# Shaping a nanobody against a bacterial coiled coil protein

The target is a bacterial coiled coil domain-containing protein.

Target sequence: MLTKDEYVAQIKVQLDEWSKEIDKLQERGHEIKEDARVKYEEQLVALRAKREEGEKKLEEVQAAAENNWEQFKMESDRVWEAFKDSFDTFKSHFK

Starting nanobody, numbered sequentially along its chain: QLQLVESGGGLVQAGGSLRLSCTASGSTGGMGWFRQGPGKEREFVAVISRSTGNAYYVDSVKGRFTISRDNAKNTLYLQMNSLKSEDTAVYYCAARGLLMPPPLSYWGKGTRVTVSS

The two are predicted to dock like this:
């Protein structure tokens, strides 16, 4: 059975990984053609915003009581799944 | 399929130390250690980030256990100091693929640690 502490720790590890990847993408933005650069930057801003939403949901999980944290986990999972989908789509557009 | 192989388990006196290793057959994202004591459910011990090295521990092992990894060797370590009888368990290495979401989805077969008084 997944505990609250385990869930939080695993999400924090995943946040570290995704944050590093976003930073790498930001650093390589100068390699994008000028006419695509605005869209590239817009999608990076959107990815960072989804990450921030996930961070807020994780804080809600951490603050929740043990007897009801799983409802906050469900919402946190939805946000992180949406983030992963957006991240994968971004990478497919900017080979 | 990613394969994980643990080693380093054994019999050790209370107060002693032991170092576990886990070698992955390829690159991983996050990795961690779990353990299952006699008659208990498997519990979280520690996880570590691939890219930052940030580590997170269950309270009962903080200050005594250190997780680390060598990405070039695809190897995860657990340095266990000041061992107690309560640390007796089968220790499992776990990993997830690069950039994959939780939970950890690849598991080793485990290595047994016995702490005697």
């Amino acid at each position: 059975m997944l505990t609250k502490d385990e869930y939080v720790a695993q999400i924090k590890v995943q946040l570290d990984e995704w944050s590093k990847e976003i930073d790498k993408l930001q650093e390589r933005g100068h390699e994008i053609k000028e006419d695509a650069r605005v869209k590239y930057e817009e999608q990076l801003v959107a990815l960072r915003a989804k990450r921030e939403e996930g961070e807020k949901k994780l804080e809600e999980v951490q603050a929740a009581a043990e007897n009801n944290w799983e409802q906050f986990k469900m919402e946190s999972d939805r946000v992180w799944e949406a983030f992963k989908d957006s991240f994968d789509t971004f990478k497919s557009h900017f080979k | 399929q990613l394969q994980l192989v643990e080693s380093g388990g054994g019999l050790v006196q209370a107060g002693g130390s032991l170092r576990l290793s886990c070698t992955a057959s390829g690159s991983t994202g996050g990795m961690g250690w779990f353990r299952q004591g006699p008659g208990k459910e498997r519990e979280f011990v520690a996880v570590i980030s691939r890219s930052t090295g940030n580590a997170y521990y269950v309270d009962s092992v903080k200050g005594r256990f250190t997780i680390s990894r060598d990405n070039a060797k695809n190897t995860l370590y657990l340095q266990m100091n000041s061992l107690k009888s309560e640390d007796t368990a089968v220790y499992y290495c776990a990993a997830r693929g690069l950039l994959m979401p939780p939970p950890l989805s690849y598991w080793g077969k485990g290595t047994r640690v016995t702490v005697s008084s």

All structures and changes in binding described here are computed predictions, not measurements.

## The binder's loops along the target helix

Q: Binder residue L104 hydrogen-bonds to target Q10 through its backbone. What does L104→F do?

A: It is predicted to be harmless, but no help. Phenylalanine trades the hydrogen bond for packing against Q10, while binder L99 and M100 gain contact with target E17 and K84, respectively. The starting nanobody remains the reference, the best design so far, and only a predicted improvement is carried forward.

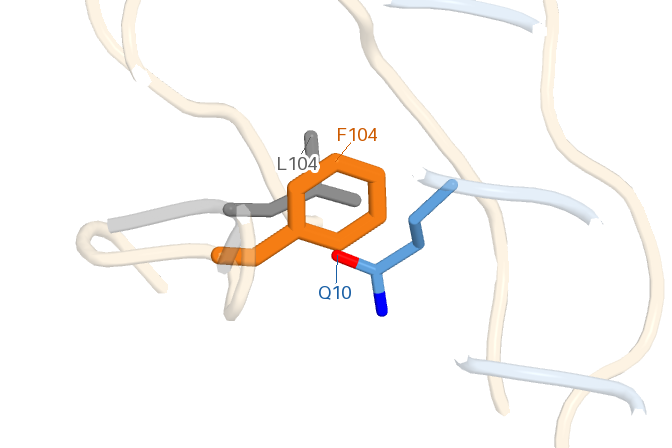
L104→F beside target Q10, with the old side chain gray, the new one orange and target residues blue. These views use one predicted model apiece and draw its polar contacts as dashes; the text goes by what most predictions agree on, which may be fewer bonds.

Q: What about P102→A, in the same loop?

A: Predicted affinity is essentially unchanged. Proline rests against target Q14, whereas alanine only grazes target Q10. A new hydrogen bond from binder R96 to Q10 may offset the lost packing.

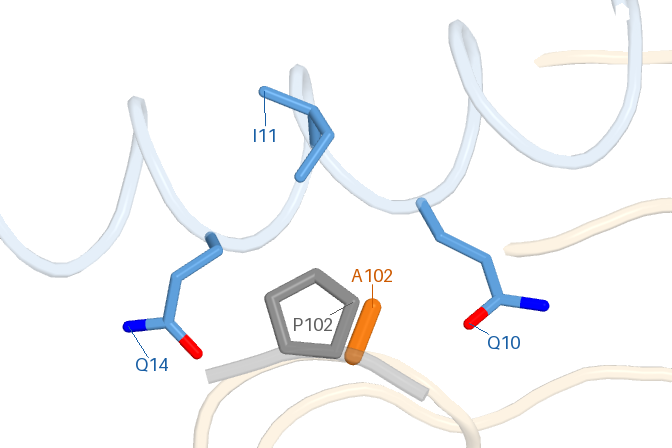
P102→A with target Q10, I11 and Q14.

Q: In another loop, how does S49→I fare?

A: It is predicted to diminish binding. Serine lies against target D16 and hydrogen-bonds to target E17. The isoleucine design cannot be placed reliably, so crowding by its branched side chain is only an inference.

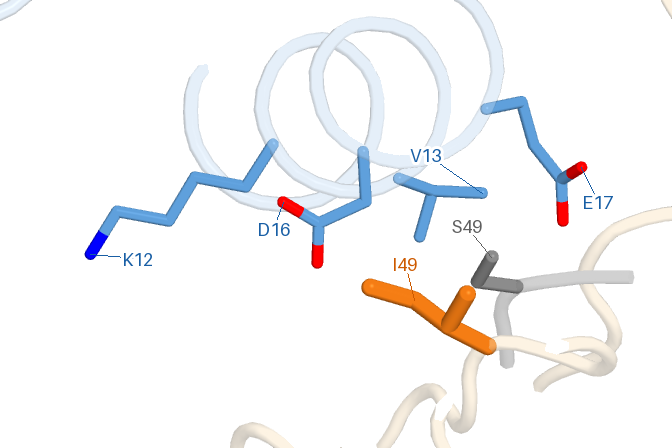
S49→I with target K12, V13, D16 and E17.

Q: What follows from M100→Y?

A: Predicted binding holds level. Methionine hardly reaches target Q14, while tyrosine leans on target K84. Binder R42 also gains a salt bridge with target E6, and binder L104 packs against target Q10. Extra contacts need not make a better design.

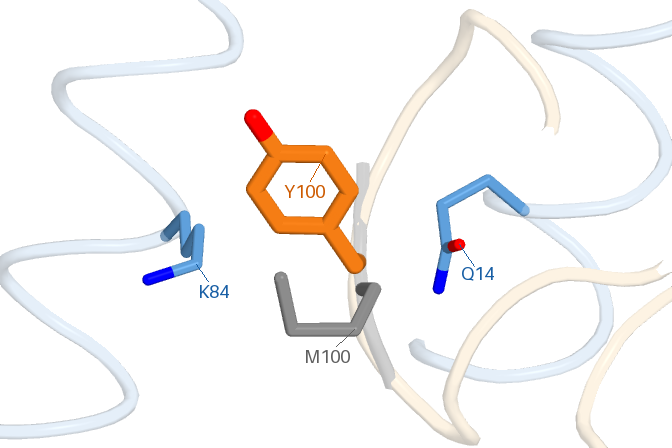
M100→Y with target Q14 and K84.

Q: S49→K brings a positive charge toward target D16 and E17. What happens?

A: Predicted affinity is lower. Serine's packing and hydrogen bond give way to an uncertain binding arrangement. Opposite charges attract, but lysine may be too long for this spot.

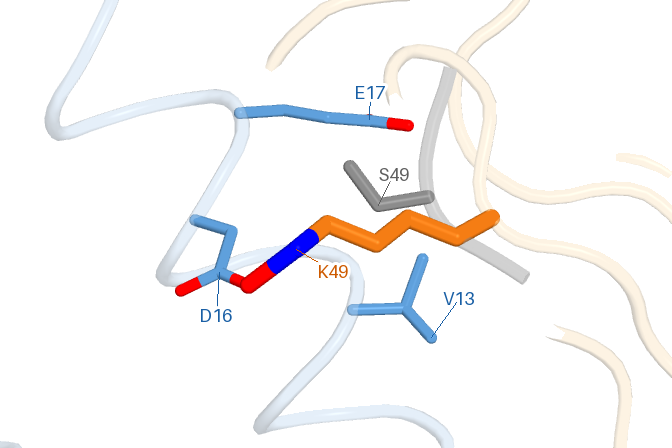
S49→K with target V13, D16 and E17.

Q: How does the pair S49→Y + P101→D compare?

A: It is predicted to be harmful. In the reference, S49 meets target D16 and E17, and P101 lies against target K84. Neither new residue can be located with confidence, and the blame cannot be divided between them.

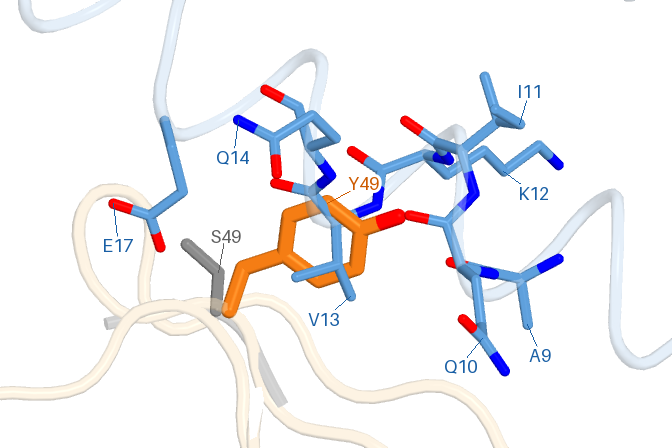
S49→Y, laid onto the reference's pose, with target A9 through Q14 and E17.

Q: What is the effect of L104→S?

A: It is predicted to diminish binding. Serine could in principle keep leucine's backbone hydrogen bond to target Q10, yet no dependable pose emerges. Since phenylalanine is tolerated, this position probably needs a sizeable hydrophobic side chain.

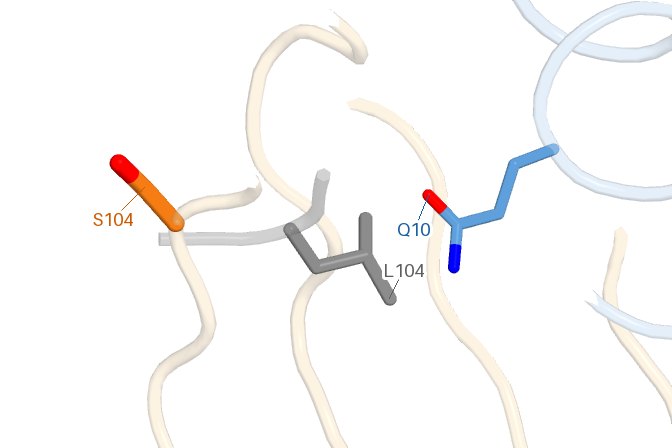
L104→S beside target Q10.

Q: Arginine can donate several hydrogen bonds. What does S49→R bring?

A: Predicted affinity is lower. Where serine fits against target D16 and E17, arginine has no trustworthy placement. As with lysine, bulk may outweigh a complementary charge.

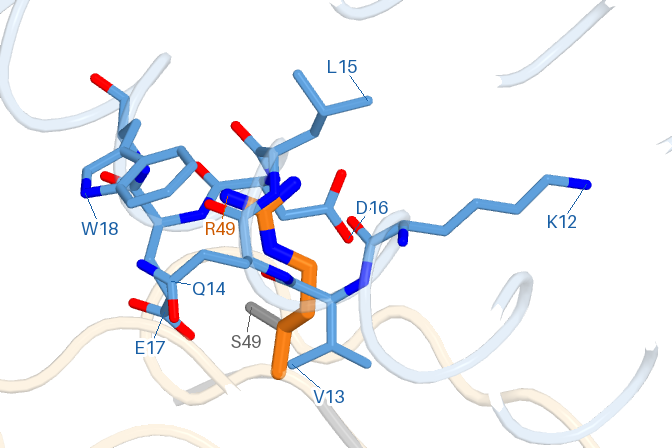
S49→R, laid onto the reference's pose, with target K12 through W18.

Q: And the shorter, negatively charged side chain of S49→D?

A: This too is predicted to be harmful. No reliable structure shows what succeeds serine's contacts. Aspartate is still larger than serine, and target D16 and E17 may also repel it.

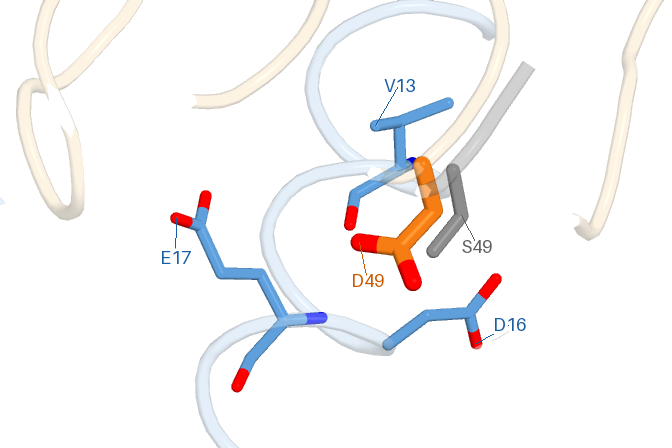
S49→D with target V13, D16 and E17.

## Around target V13, D16 and E17

Q: One position along, what does R50→W do?

A: It is predicted to boost binding, and this design becomes the reference. Both residues hydrogen-bond to target E17 through the backbone. The only added contact is binder L104 packing against target Q10, which also appears with the neutral M100→Y, so the contacts leave the gain unexplained.

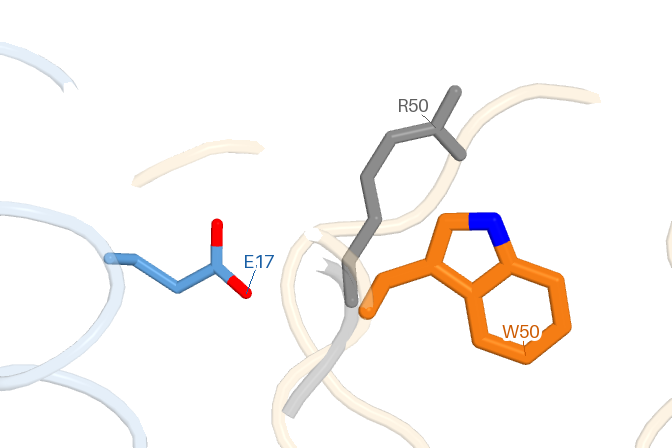
R50→W beside target E17.

Q: With W50 in place, what comes of G30→P + L104→F?

A: Predicted affinity is higher, and both replacements join the reference. Glycine only brushes target V13, whereas proline packs against target V13 and E17 and may stiffen its loop. F104 keeps the packing on target Q10 but loses the backbone hydrogen bond, and binder L98 gains contact with E17. The earlier neutral result for L104→F points toward proline as the cause, though proline is not tested alone.

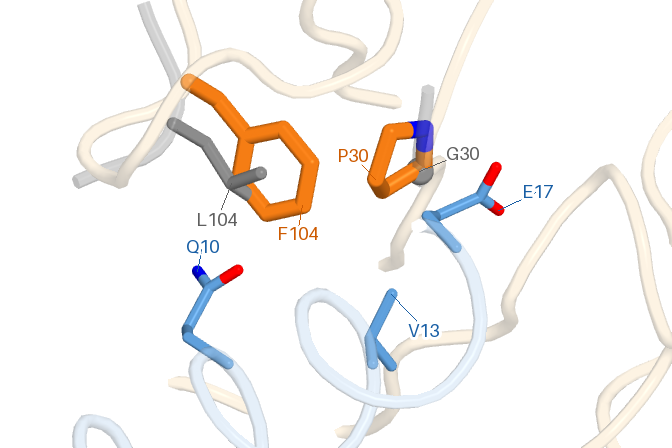
G30→P + L104→F with target Q10, V13 and E17.

Q: How does P30→K + R96→H fare?

A: The pair is predicted to diminish binding. Lysine keeps proline's contact with target V13 but not with target E17. Histidine scarcely reaches target Q10, where arginine hydrogen-bonds to both side chain and backbone. Either loss could matter, and new packing of binder S49 against V13 does not compensate.

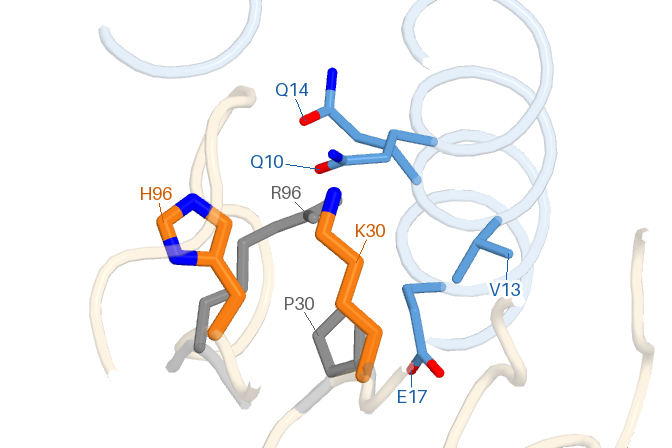
P30→K + R96→H with target Q10, V13, Q14 and E17.

Q: What does N54→H do beside target D16?

A: It is predicted to be harmless, and the reference keeps N54. Both side chains touch D16 and hydrogen-bond to it. Binder T52 gains a hydrogen bond to D16 as binder Y56 loses one, apparently an even exchange.

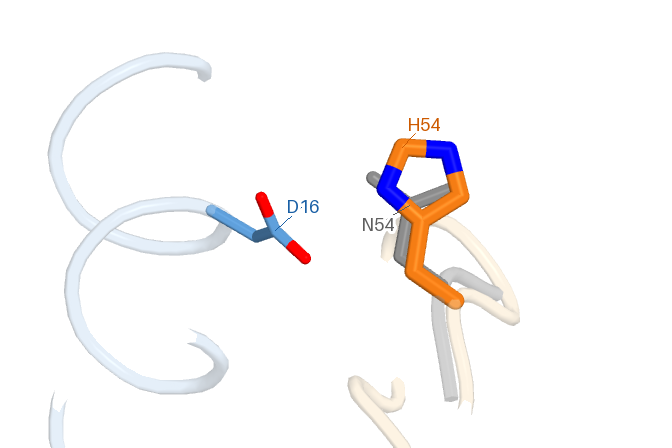
N54→H beside target D16.

Q: What happens with S49→A?

A: It is predicted to be helpful, and A49 enters the reference. Alanine gives up serine's hydrogen bond to target E17 but nestles against target V13, D16 and E17. Every design with a larger residue here fares worse, suggesting that a close fit matters more than that bond.

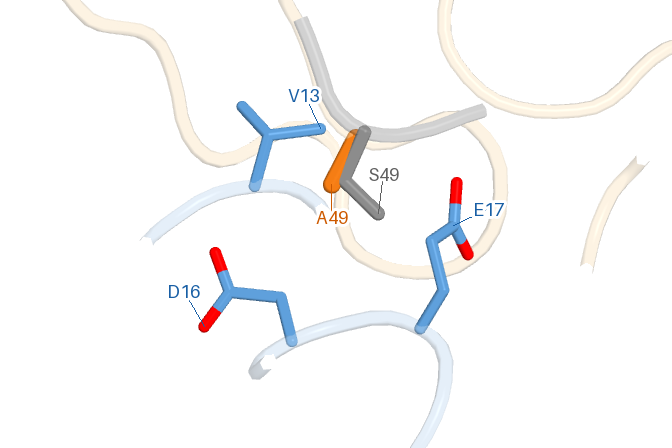
S49→A with target V13, D16 and E17.

## The binder's long loop

Q: What is the result of L99→G?

A: Predicted affinity is much lower. In the current reference, leucine packs against target W18, E21, F87 and K91 and makes a backbone hydrogen bond to W18. Glycine merely skims target Q14, W18 and K84, and binder L98 loses its backbone hydrogen bond to Q14. The replacement probably both uncovers an aromatic patch and loosens the loop.

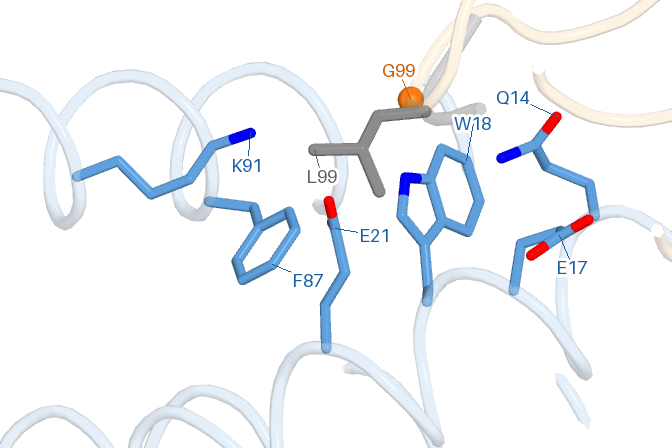
L99→G with target Q14, E17, W18, E21, F87 and K91.

Q: Further along the loop, what does P103→G do?

A: It is predicted to be harmful. Proline has no lasting contact with the target, while glycine adds a backbone hydrogen bond to target Q10, and binder P102 now meets target Y7. These gains do not explain the decline; proline may help hold the loop's shape.

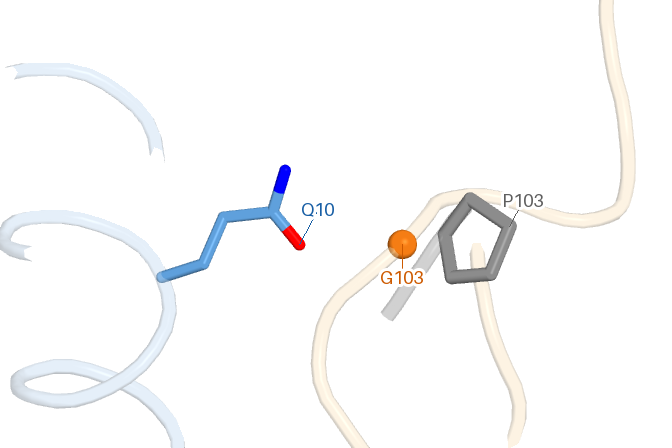
P103→G beside target Q10.

## Binder position 30

Q: How does P30→K behave on its own?

A: It is predicted to diminish binding sharply. Proline sits against target V13 and E17, but the lysine design finds no convincing pose. This suggests lysine contributes to the earlier loss alongside R96→H, although the reference now carries A49, so the two comparisons differ.

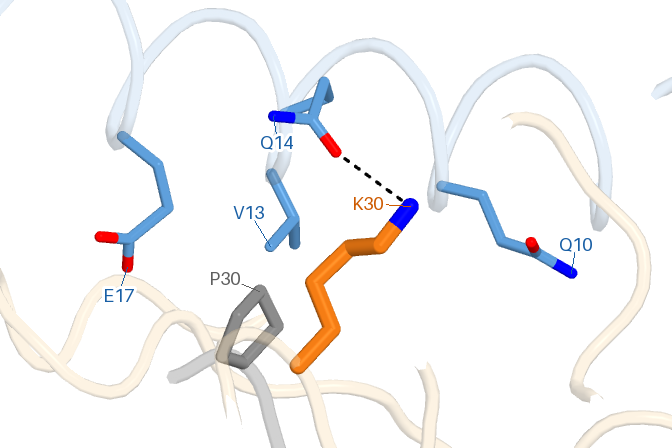
P30→K with target Q10, V13, Q14 and E17.

Q: What of a hydrophobic side chain, with P30→I?

A: Predicted affinity is far lower. Isoleucine keeps contact with target V13 but meets target Q14 instead of E17. Binder A49 loses its packing against target D16, and binder L99 its backbone hydrogen bond to target W18, though binder S51 gains one to target K20. Isoleucine seems to shift the wider interface, so hydrophobicity alone appears no substitute for proline's compact ring.

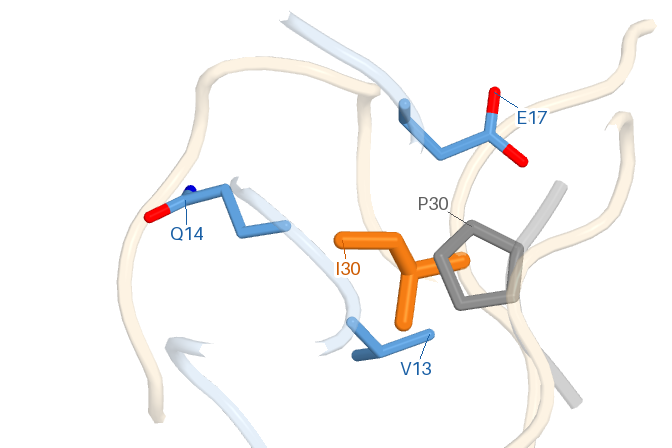
P30→I with target V13, Q14 and E17.

## The whole interface

The best design carries G30→P + S49→A + R50→W + L104→F. Its predicted affinity is far higher than the starting nanobody's, and its interface is modelled with moderate confidence.

Final sequence: QLQLVESGGGLVQAGGSLRLSCTASGSTGPMGWFRQGPGKEREFVAVIAWSTGNAYYVDSVKGRFTISRDNAKNTLYLQMNSLKSEDTAVYYCAARGLLMPPPFSYWGKGTRVTVSS

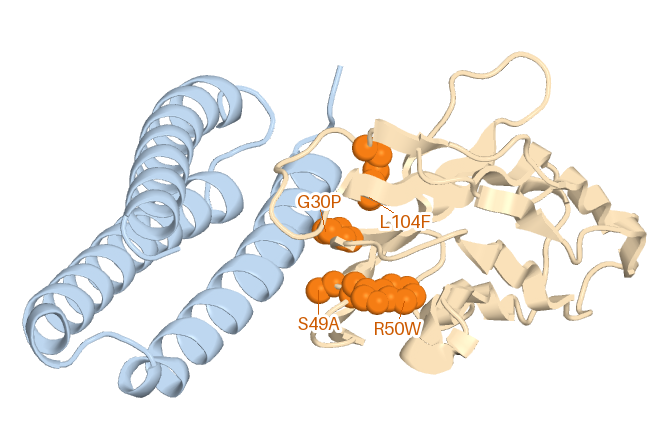
The final complex, with the target pale blue, the binder pale orange and the side chains that differ from the start as orange spheres.

Against target V13, D16 and E17, the predictions favor compact binder residues: proline at 30 and alanine at 49. They also favor tryptophan at 50, leucine at 99 over target W18 and F87, proline at 103, and leucine or phenylalanine at 104 beside target Q10.

Polar binder residues supply the modelled hydrogen bonds: S51 to target E17, Y56 and N54 to target D16, and R96 to target Q10 and Q14. Binder F34, F44 and V47 cover target E6, A9 and V13, though no design tests them. Binder positions 54, 100 and 102 each tolerate the one replacement tried.

The predictions argue against bulky or charged residues at binder position 49, even with acidic target residues nearby, and against lysine or isoleucine at 30, serine at 104, and glycine at 99 or 103.